User: The target is a DUF3006 domain-containing protein from Marinilactibacillus.

Target sequence: MKVVFESLENNLAKLVPDSKSDEIIVRKEMLPKGCKIGDVLEIEQSDKDAEVSVKILRSETKKRFQANKEKRQRLLKRKH

Starting nanobody, numbered sequentially along the chain: QVQLQESGGGLVQAGDSLRLSCAASGRTSSINEMGWFRQAPGKEREFVAGISVPLGKAHYADFVKGRFTISRDNVKNTVYLQMNSLKPEDTAVYYCAASSILHRINIPETYAYWGQGTQVTVSS

Structure prediction before any mutation:
Amino acid sequence: MKVVFESLENNLAKLVPDSKSDEIIVRKEMLPKGCKIGDVLEIEQSDKDAEVSVKILRSETKKRFQANKEKRQRLLKRKH
Amino acid sequence: QVQLQESGGGLVQAGDSLRLSCAASGRTSSINEMGWFRQAPGKEREFVAGISVPLGKAHYADFVKGRFTISRDNVKNTVYLQMNSLKPEDTAVYYCAASSILHRINIPETYAYWGQGTQVTVSS
Repeated sequence: MKVVFESLENNLAKLVPDSKSDEIIVRKEMLPKGCKIGDVLEIEQSDKDAEVSVKILRSETKKRFQANKEKRQRLLKRKH
Repeated sequence: QVQLQESGGGLVQAGDSLRLSCAASGRTSSINEMGWFRQAPGKEREFVAGISVPLGKAHYADFVKGRFTISRDNVKNTVYLQMNSLKPEDTAVYYCAASSILHRINIPETYAYWGQGTQVTVSS
């Protein structure tokens, strides 16, 4: 499942799915090292041992950042 | 703030089946985990089965060995435990639990909300 790291408060990370589903809350310790607010993450849970894993989707994070930058540039051009 | 209410417990014979229900009310949109735990007299509370709400995955303790099935009705915010091939050692109070945090589903200390429990008694 793909989510965006929305916020970190009191060692609880708020992760927001693309699908308008309810937010997912995980402890900070479950996040990969180097994870930053705004990163796109993948959450998976092992069928065997119920272990939850979170990884950074660096390519998807870059794609969304670039797409937002291009959209903002188009909006600024249209205004003036 | 979530309230949980179990139902469906009772006295049955070895080999019988029971279906437990757990209805959630209150702020149910914050629930990330729901699970069933049990406690027999003189024993510690132990994990039976749980479901990860956003991921839709079910997990079972090893002693279940395919005899029990957890399921969830998202519309009713109700979790079920279908218990088949019951044994006298399954005798316990069964507790429904919920957490607003996605963590290790089999650790009772991570669950913030608990029902009052429903007694299951399996006679030999």

Reply: All structures and binding outcomes here are computational predictions, and none has been measured.

User: Binder L55, in CDR2, packs against target M1, I43 and Q45. Explain briefly how L55→A changes binding.

Reply: It sharply erodes predicted binding, and no reliable pose emerges. Alanine is probably too small to cover this largely nonpolar patch.

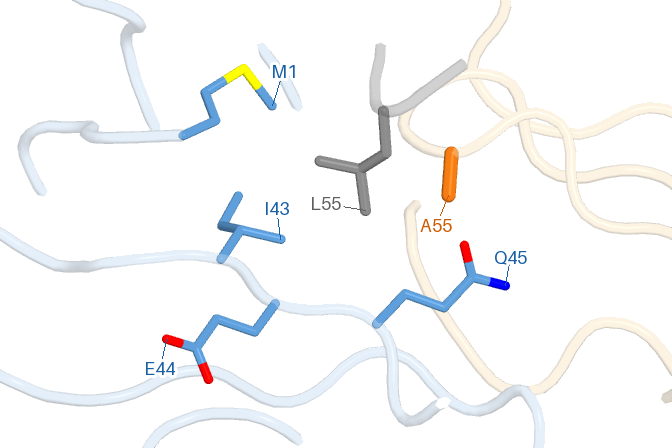
Binder L55→A near target M1, I43, E44 and Q45, with the old side chain gray, the new one orange and target residues blue. Throughout, dashed lines are the polar contacts of just the one model drawn; the text counts only contacts that most of the models share.

User: What is L55→Y likely to do at that same patch?

Reply: Likely diminish binding, so leucine stays. The pose is again uncertain, but a rigid aromatic ring may fit poorly where leucine sits.

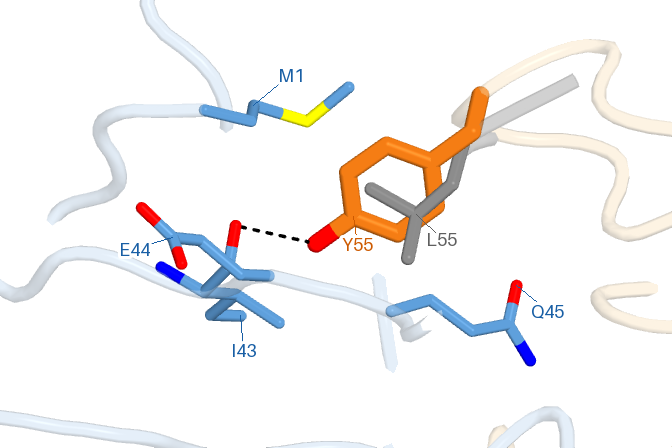
Binder L55→Y near target M1, I43, E44 and Q45.

User: Binder S52, also in CDR2, hydrogen-bonds to target Q45. Is binding lost with S52→T?

Reply: No, it is predicted to be preserved. Threonine keeps the hydrogen bond and packs against Q45, while binder K57 stops packing there. The shared hydroxyl probably makes the two interchangeable, and serine stays.

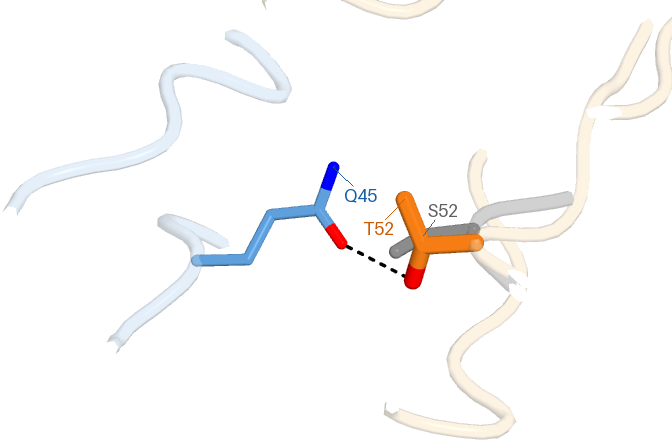
Binder S52→T near target Q45.

User: Binder I101, in CDR3, rests against target L12, I25 and R27. Should I prioritize I101→R?

Reply: There is no particular reason to, since predicted binding is about the same. Arginine keeps the L12 contact but brings positive charge near R27. A new hydrogen bond from binder N32 to the backbone of target E23 may compensate. Isoleucine stays.

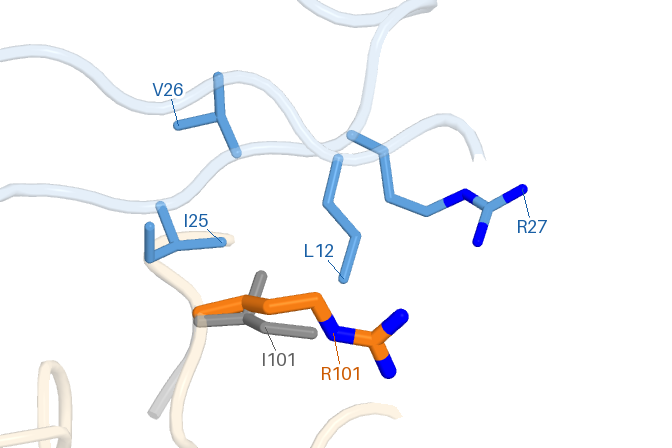
Binder I101→R near target L12, I25, V26 and R27.

User: Binder H103, in CDR3, lies against target R27. How does H103→E compare with the incumbent?

Reply: It is predicted to outperform it by a wide margin and becomes the new incumbent. Glutamate still packs against R27 and adds a salt bridge, so pairing opposite charges is the likely benefit. Binder R104 also gains a salt bridge to target E51, while binder L55 loses touch with target I43.

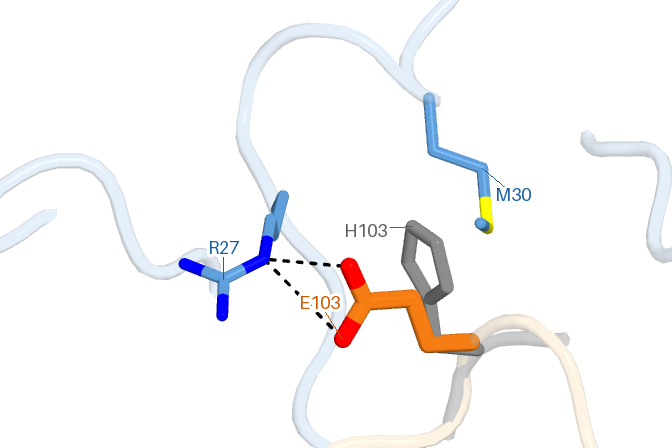
Binder H103→E near target R27 and M30.

User: Binder I107, in CDR3, has no steady contact with the target. What does I107→R change?

Reply: It leaves predicted binding much as it is and is not kept. Arginine finds no lasting partner either, which probably explains the indifference.

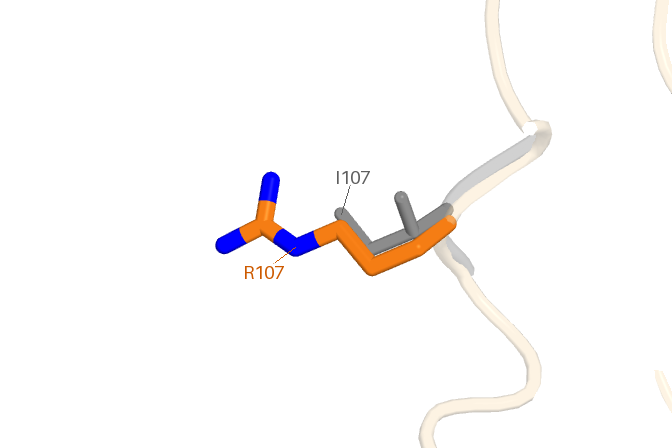
Binder I107→R, with no target residue near enough to be drawn.

User: Binder L102, in CDR3, packs against target I24 and V52 and makes a backbone-to-backbone hydrogen bond with target I25. What is L102→R likely to do?

Reply: Likely diminish binding severely, so leucine stays. The model cannot place the binder with confidence. Arginine would put a long, charged side chain among hydrophobic strand residues, which is probably costly.

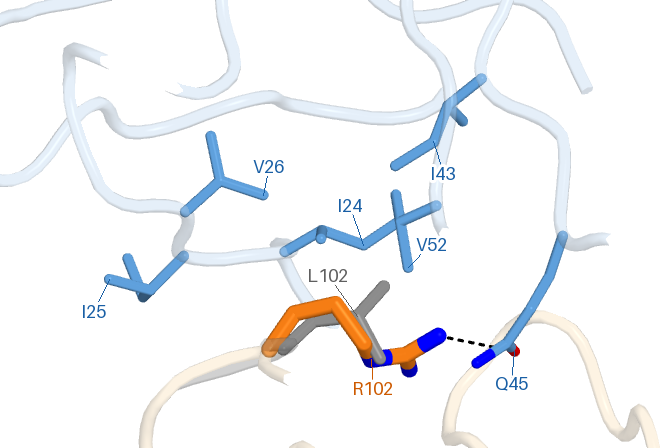
Binder L102→R near target I24, I25, V26, I43, Q45 and V52.

User: In the incumbent carrying E103, binder L55 touches target M1 and Q45. Is binding lost with L55→Y in this background?

Reply: Yes, predicted binding declines steeply. Tyrosine touches target M1, I43, E44 and Q45 and hydrogen-bonds to the I43 backbone, but binder N32 loses its hydrogen bond to the backbone of target I25. The ring may earn its contacts by shifting the binder out of position. Leucine stays.

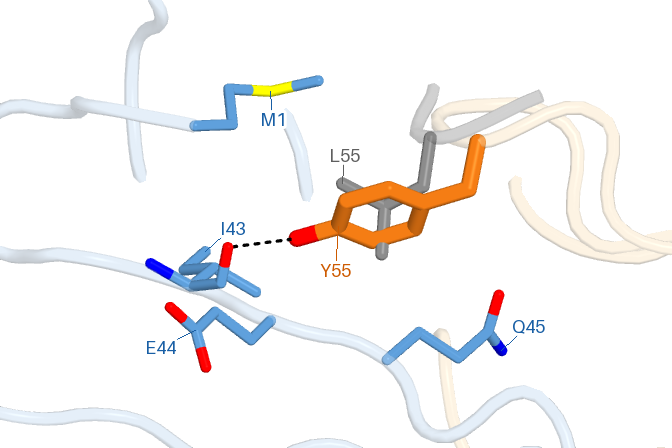
Binder L55→Y near target M1, I43, E44 and Q45.

User: Binder E103 packs against target R27 and forms a salt bridge with it. Should I prioritize E103→W?

Reply: No, predicted binding falls a long way. Tryptophan lies against target R27 and M30 but cannot form the salt bridge, the likeliest cause. Binder L55 regains target I43, while binder N32 loses its bond to target I25 and binder I101 loses contact with R27. Glutamate stays.

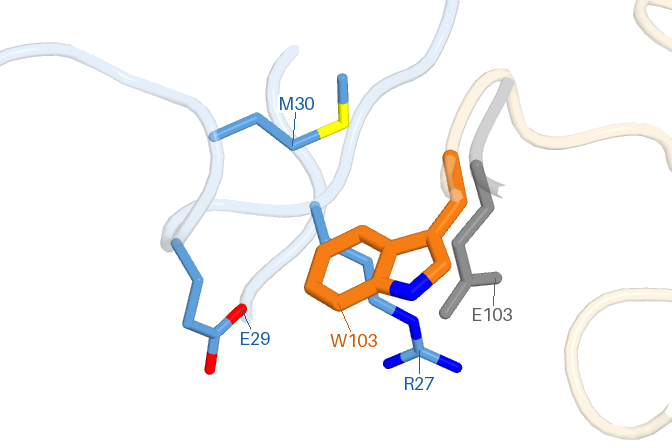
Binder E103→W near target R27, E29 and M30.

User: Binder V53, in CDR2, makes no consistent target contact. Evaluate V53→I against the incumbent.

Reply: It is predicted to roughly match it, so valine stays. Isoleucine also makes no lasting contact, so its extra carbon probably matters little. Binder H59 picks up a contact with target D47, without evident benefit.

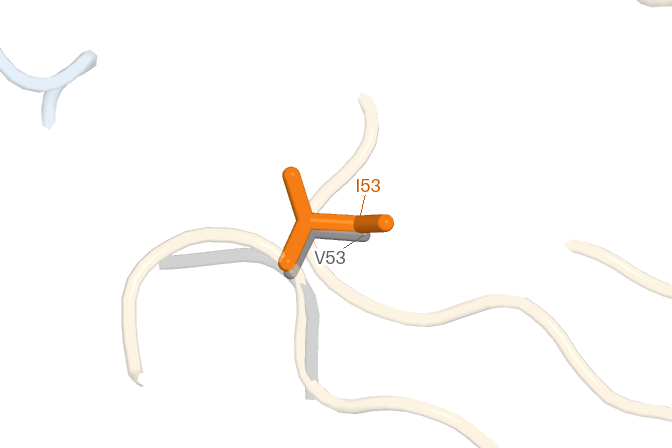
Binder V53→I, with no target residue near enough to be drawn.

User: Back at binder E103, the salt-bridge partner of target R27, how does E103→L change binding?

Reply: It greatly erodes predicted binding and is dropped. Leucine still packs against R27, and the salt bridge is the only contact lost. Together with the histidine and tryptophan results, this suggests that the position's value lies in negative charge.

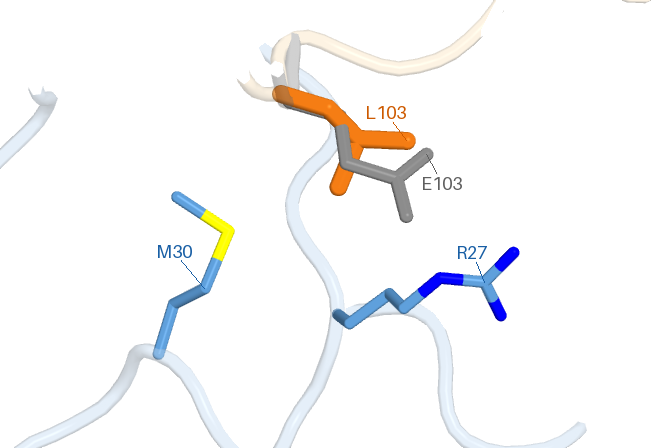
Binder E103→L near target R27 and M30.

User: Binder K57, in CDR2, packs against target Q45, hydrogen-bonds to its backbone and forms a salt bridge with target D47. What is K57→N likely to do?

Reply: Likely very little to binding, and lysine stays. Asparagine keeps the Q45 packing, gives up the backbone bond and hydrogen-bonds to D47, which binder H59 now touches too. A neutral polar partner seems sufficient for this loop aspartate.

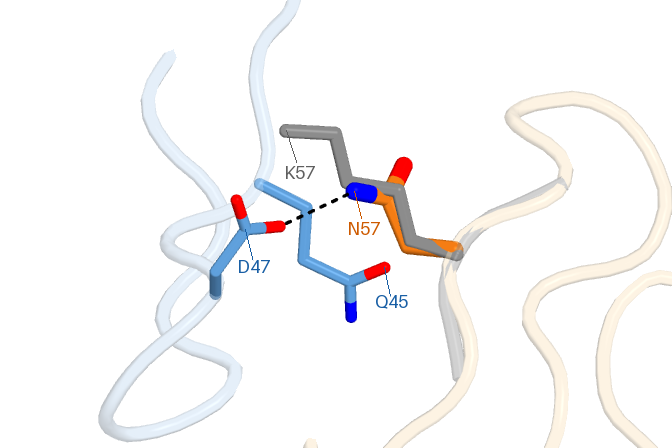
Binder K57→N near target Q45 and D47.

User: Binder L102 sits against target I24 and V52, with its backbone bonded to that of target I25. Is binding lost with L102→V?

Reply: Yes, the predicted decline is large, so leucine stays. Valine keeps all those contacts, although binder S52 loses its hydrogen bond to target Q45. The contacts do not fully explain the drop. With arginine also faring poorly, the site may need both leucine's nonpolar character and its reach.

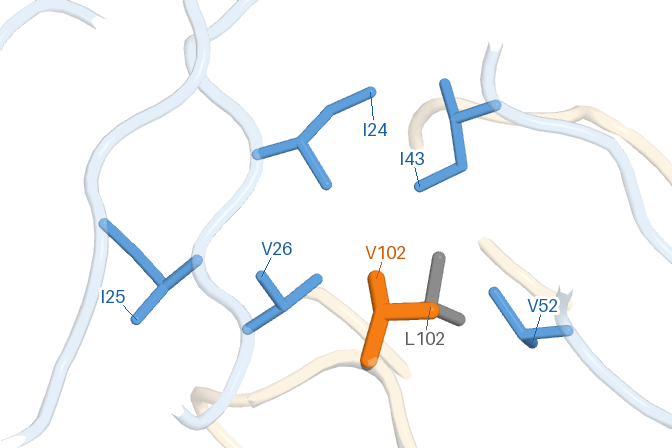
Binder L102→V near target I24, I25, V26, I43 and V52.

User: Binder N32, in CDR1, hydrogen-bonds to the backbone of target I25. Should I prioritize N32→Y?

Reply: No, predicted binding falls sharply, and no dependable pose remains. Asparagine's compact amide suits the edge of a strand, whereas tyrosine probably crowds it and cannot make the same bond. Asparagine stays.

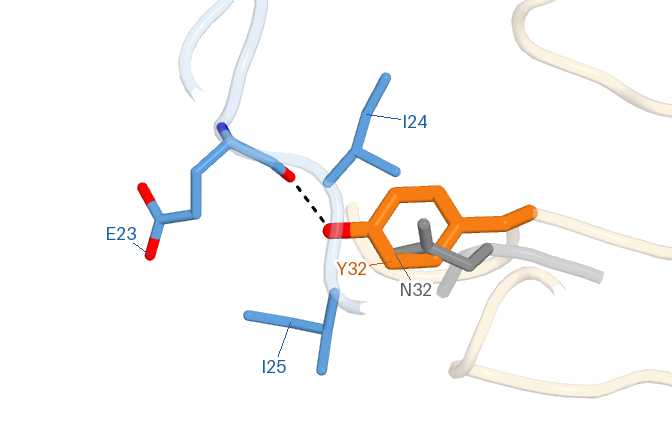
Binder N32→Y near target E23, I24 and I25.

User: In the incumbent, binder I101 touches target L12, I25, V26 and R27. How does I101→E compare?

Reply: It is predicted to underperform, so isoleucine stays. Glutamate keeps L12 and forms a salt bridge with R27, but binder E103 loses both its bridge and its packing there. Binder H59 gains contact with target D47. Since arginine was tolerated here in the earlier background, the likely problem is the glutamates competing for R27, more than the lost packing.

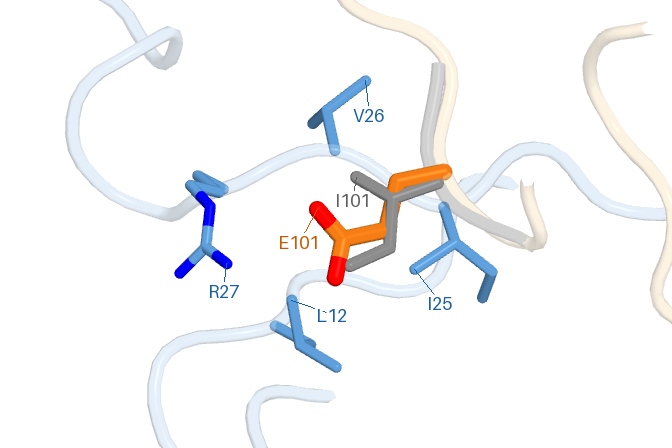
Binder I101→E near target L12, I25, V26 and R27.

User: Binder I105, in CDR3, only grazes target Q45 and A50. How does I105→V change binding?

Reply: It boosts predicted binding and becomes the incumbent. Valine grazes the same residues, while binder H59 gains contact with target D47 and binder R104 with target A50. The smaller side chain may let its neighbors settle closer, though this is uncertain, as the H59 contact also appears in variants that bring no gain.

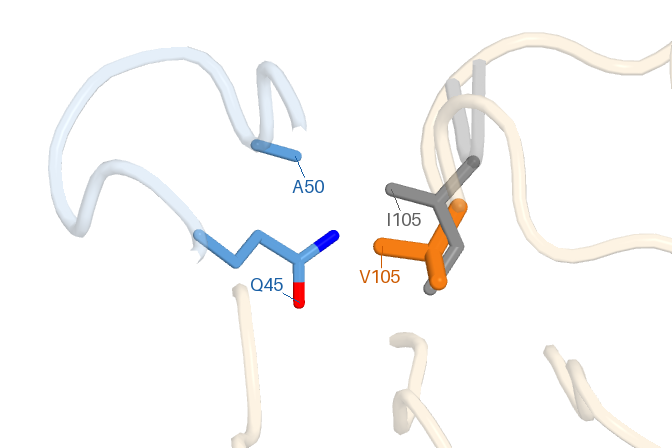
Binder I105→V near target Q45 and A50.

User: Which design comes out best overall?

Reply: The nanobody carrying H103→E + I105→V. It is predicted to bind far better than the starting design, with moderate confidence in the modelled interface.

Final sequence: QVQLQESGGGLVQAGDSLRLSCAASGRTSSINEMGWFRQAPGKEREFVAGISVPLGKAHYADFVKGRFTISRDNVKNTVYLQMNSLKPEDTAVYYCAASSILERVNIPETYAYWGQGTQVTVSS

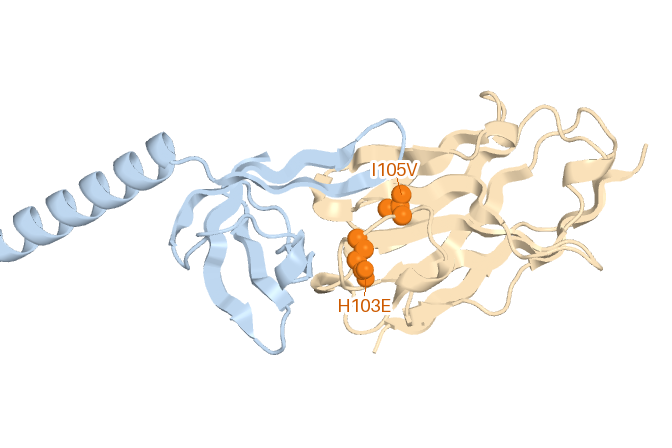
The final complex, with the target pale blue, the binder pale orange and side chains that differ from the start as orange spheres.

User: What does this target want from a binder?

Reply: The predictions favor an acidic partner for target R27, supplied by glutamate at binder position 103. They also favor leucine at binder 102, against target I24 and V52 with its backbone bonded to target I25, and leucine at binder 55, against target M1 and Q45. Binder 32 appears to need a compact hydrogen-bonding side chain, and in the final model its asparagine bonds to the backbone of target E23 and I25.

Around target Q45 and D47, the predictions allow more freedom, with serine or threonine at binder 52 and lysine or asparagine at binder 57. Valine is preferred to isoleucine at binder 105, while the substitutions at binder 53 and 107 make little difference.

The predictions argue against shrinking either leucine, placing arginine at binder 102 or tyrosine at 32 or 55, replacing E103 with a nonpolar residue, or adding a competing glutamate at 101.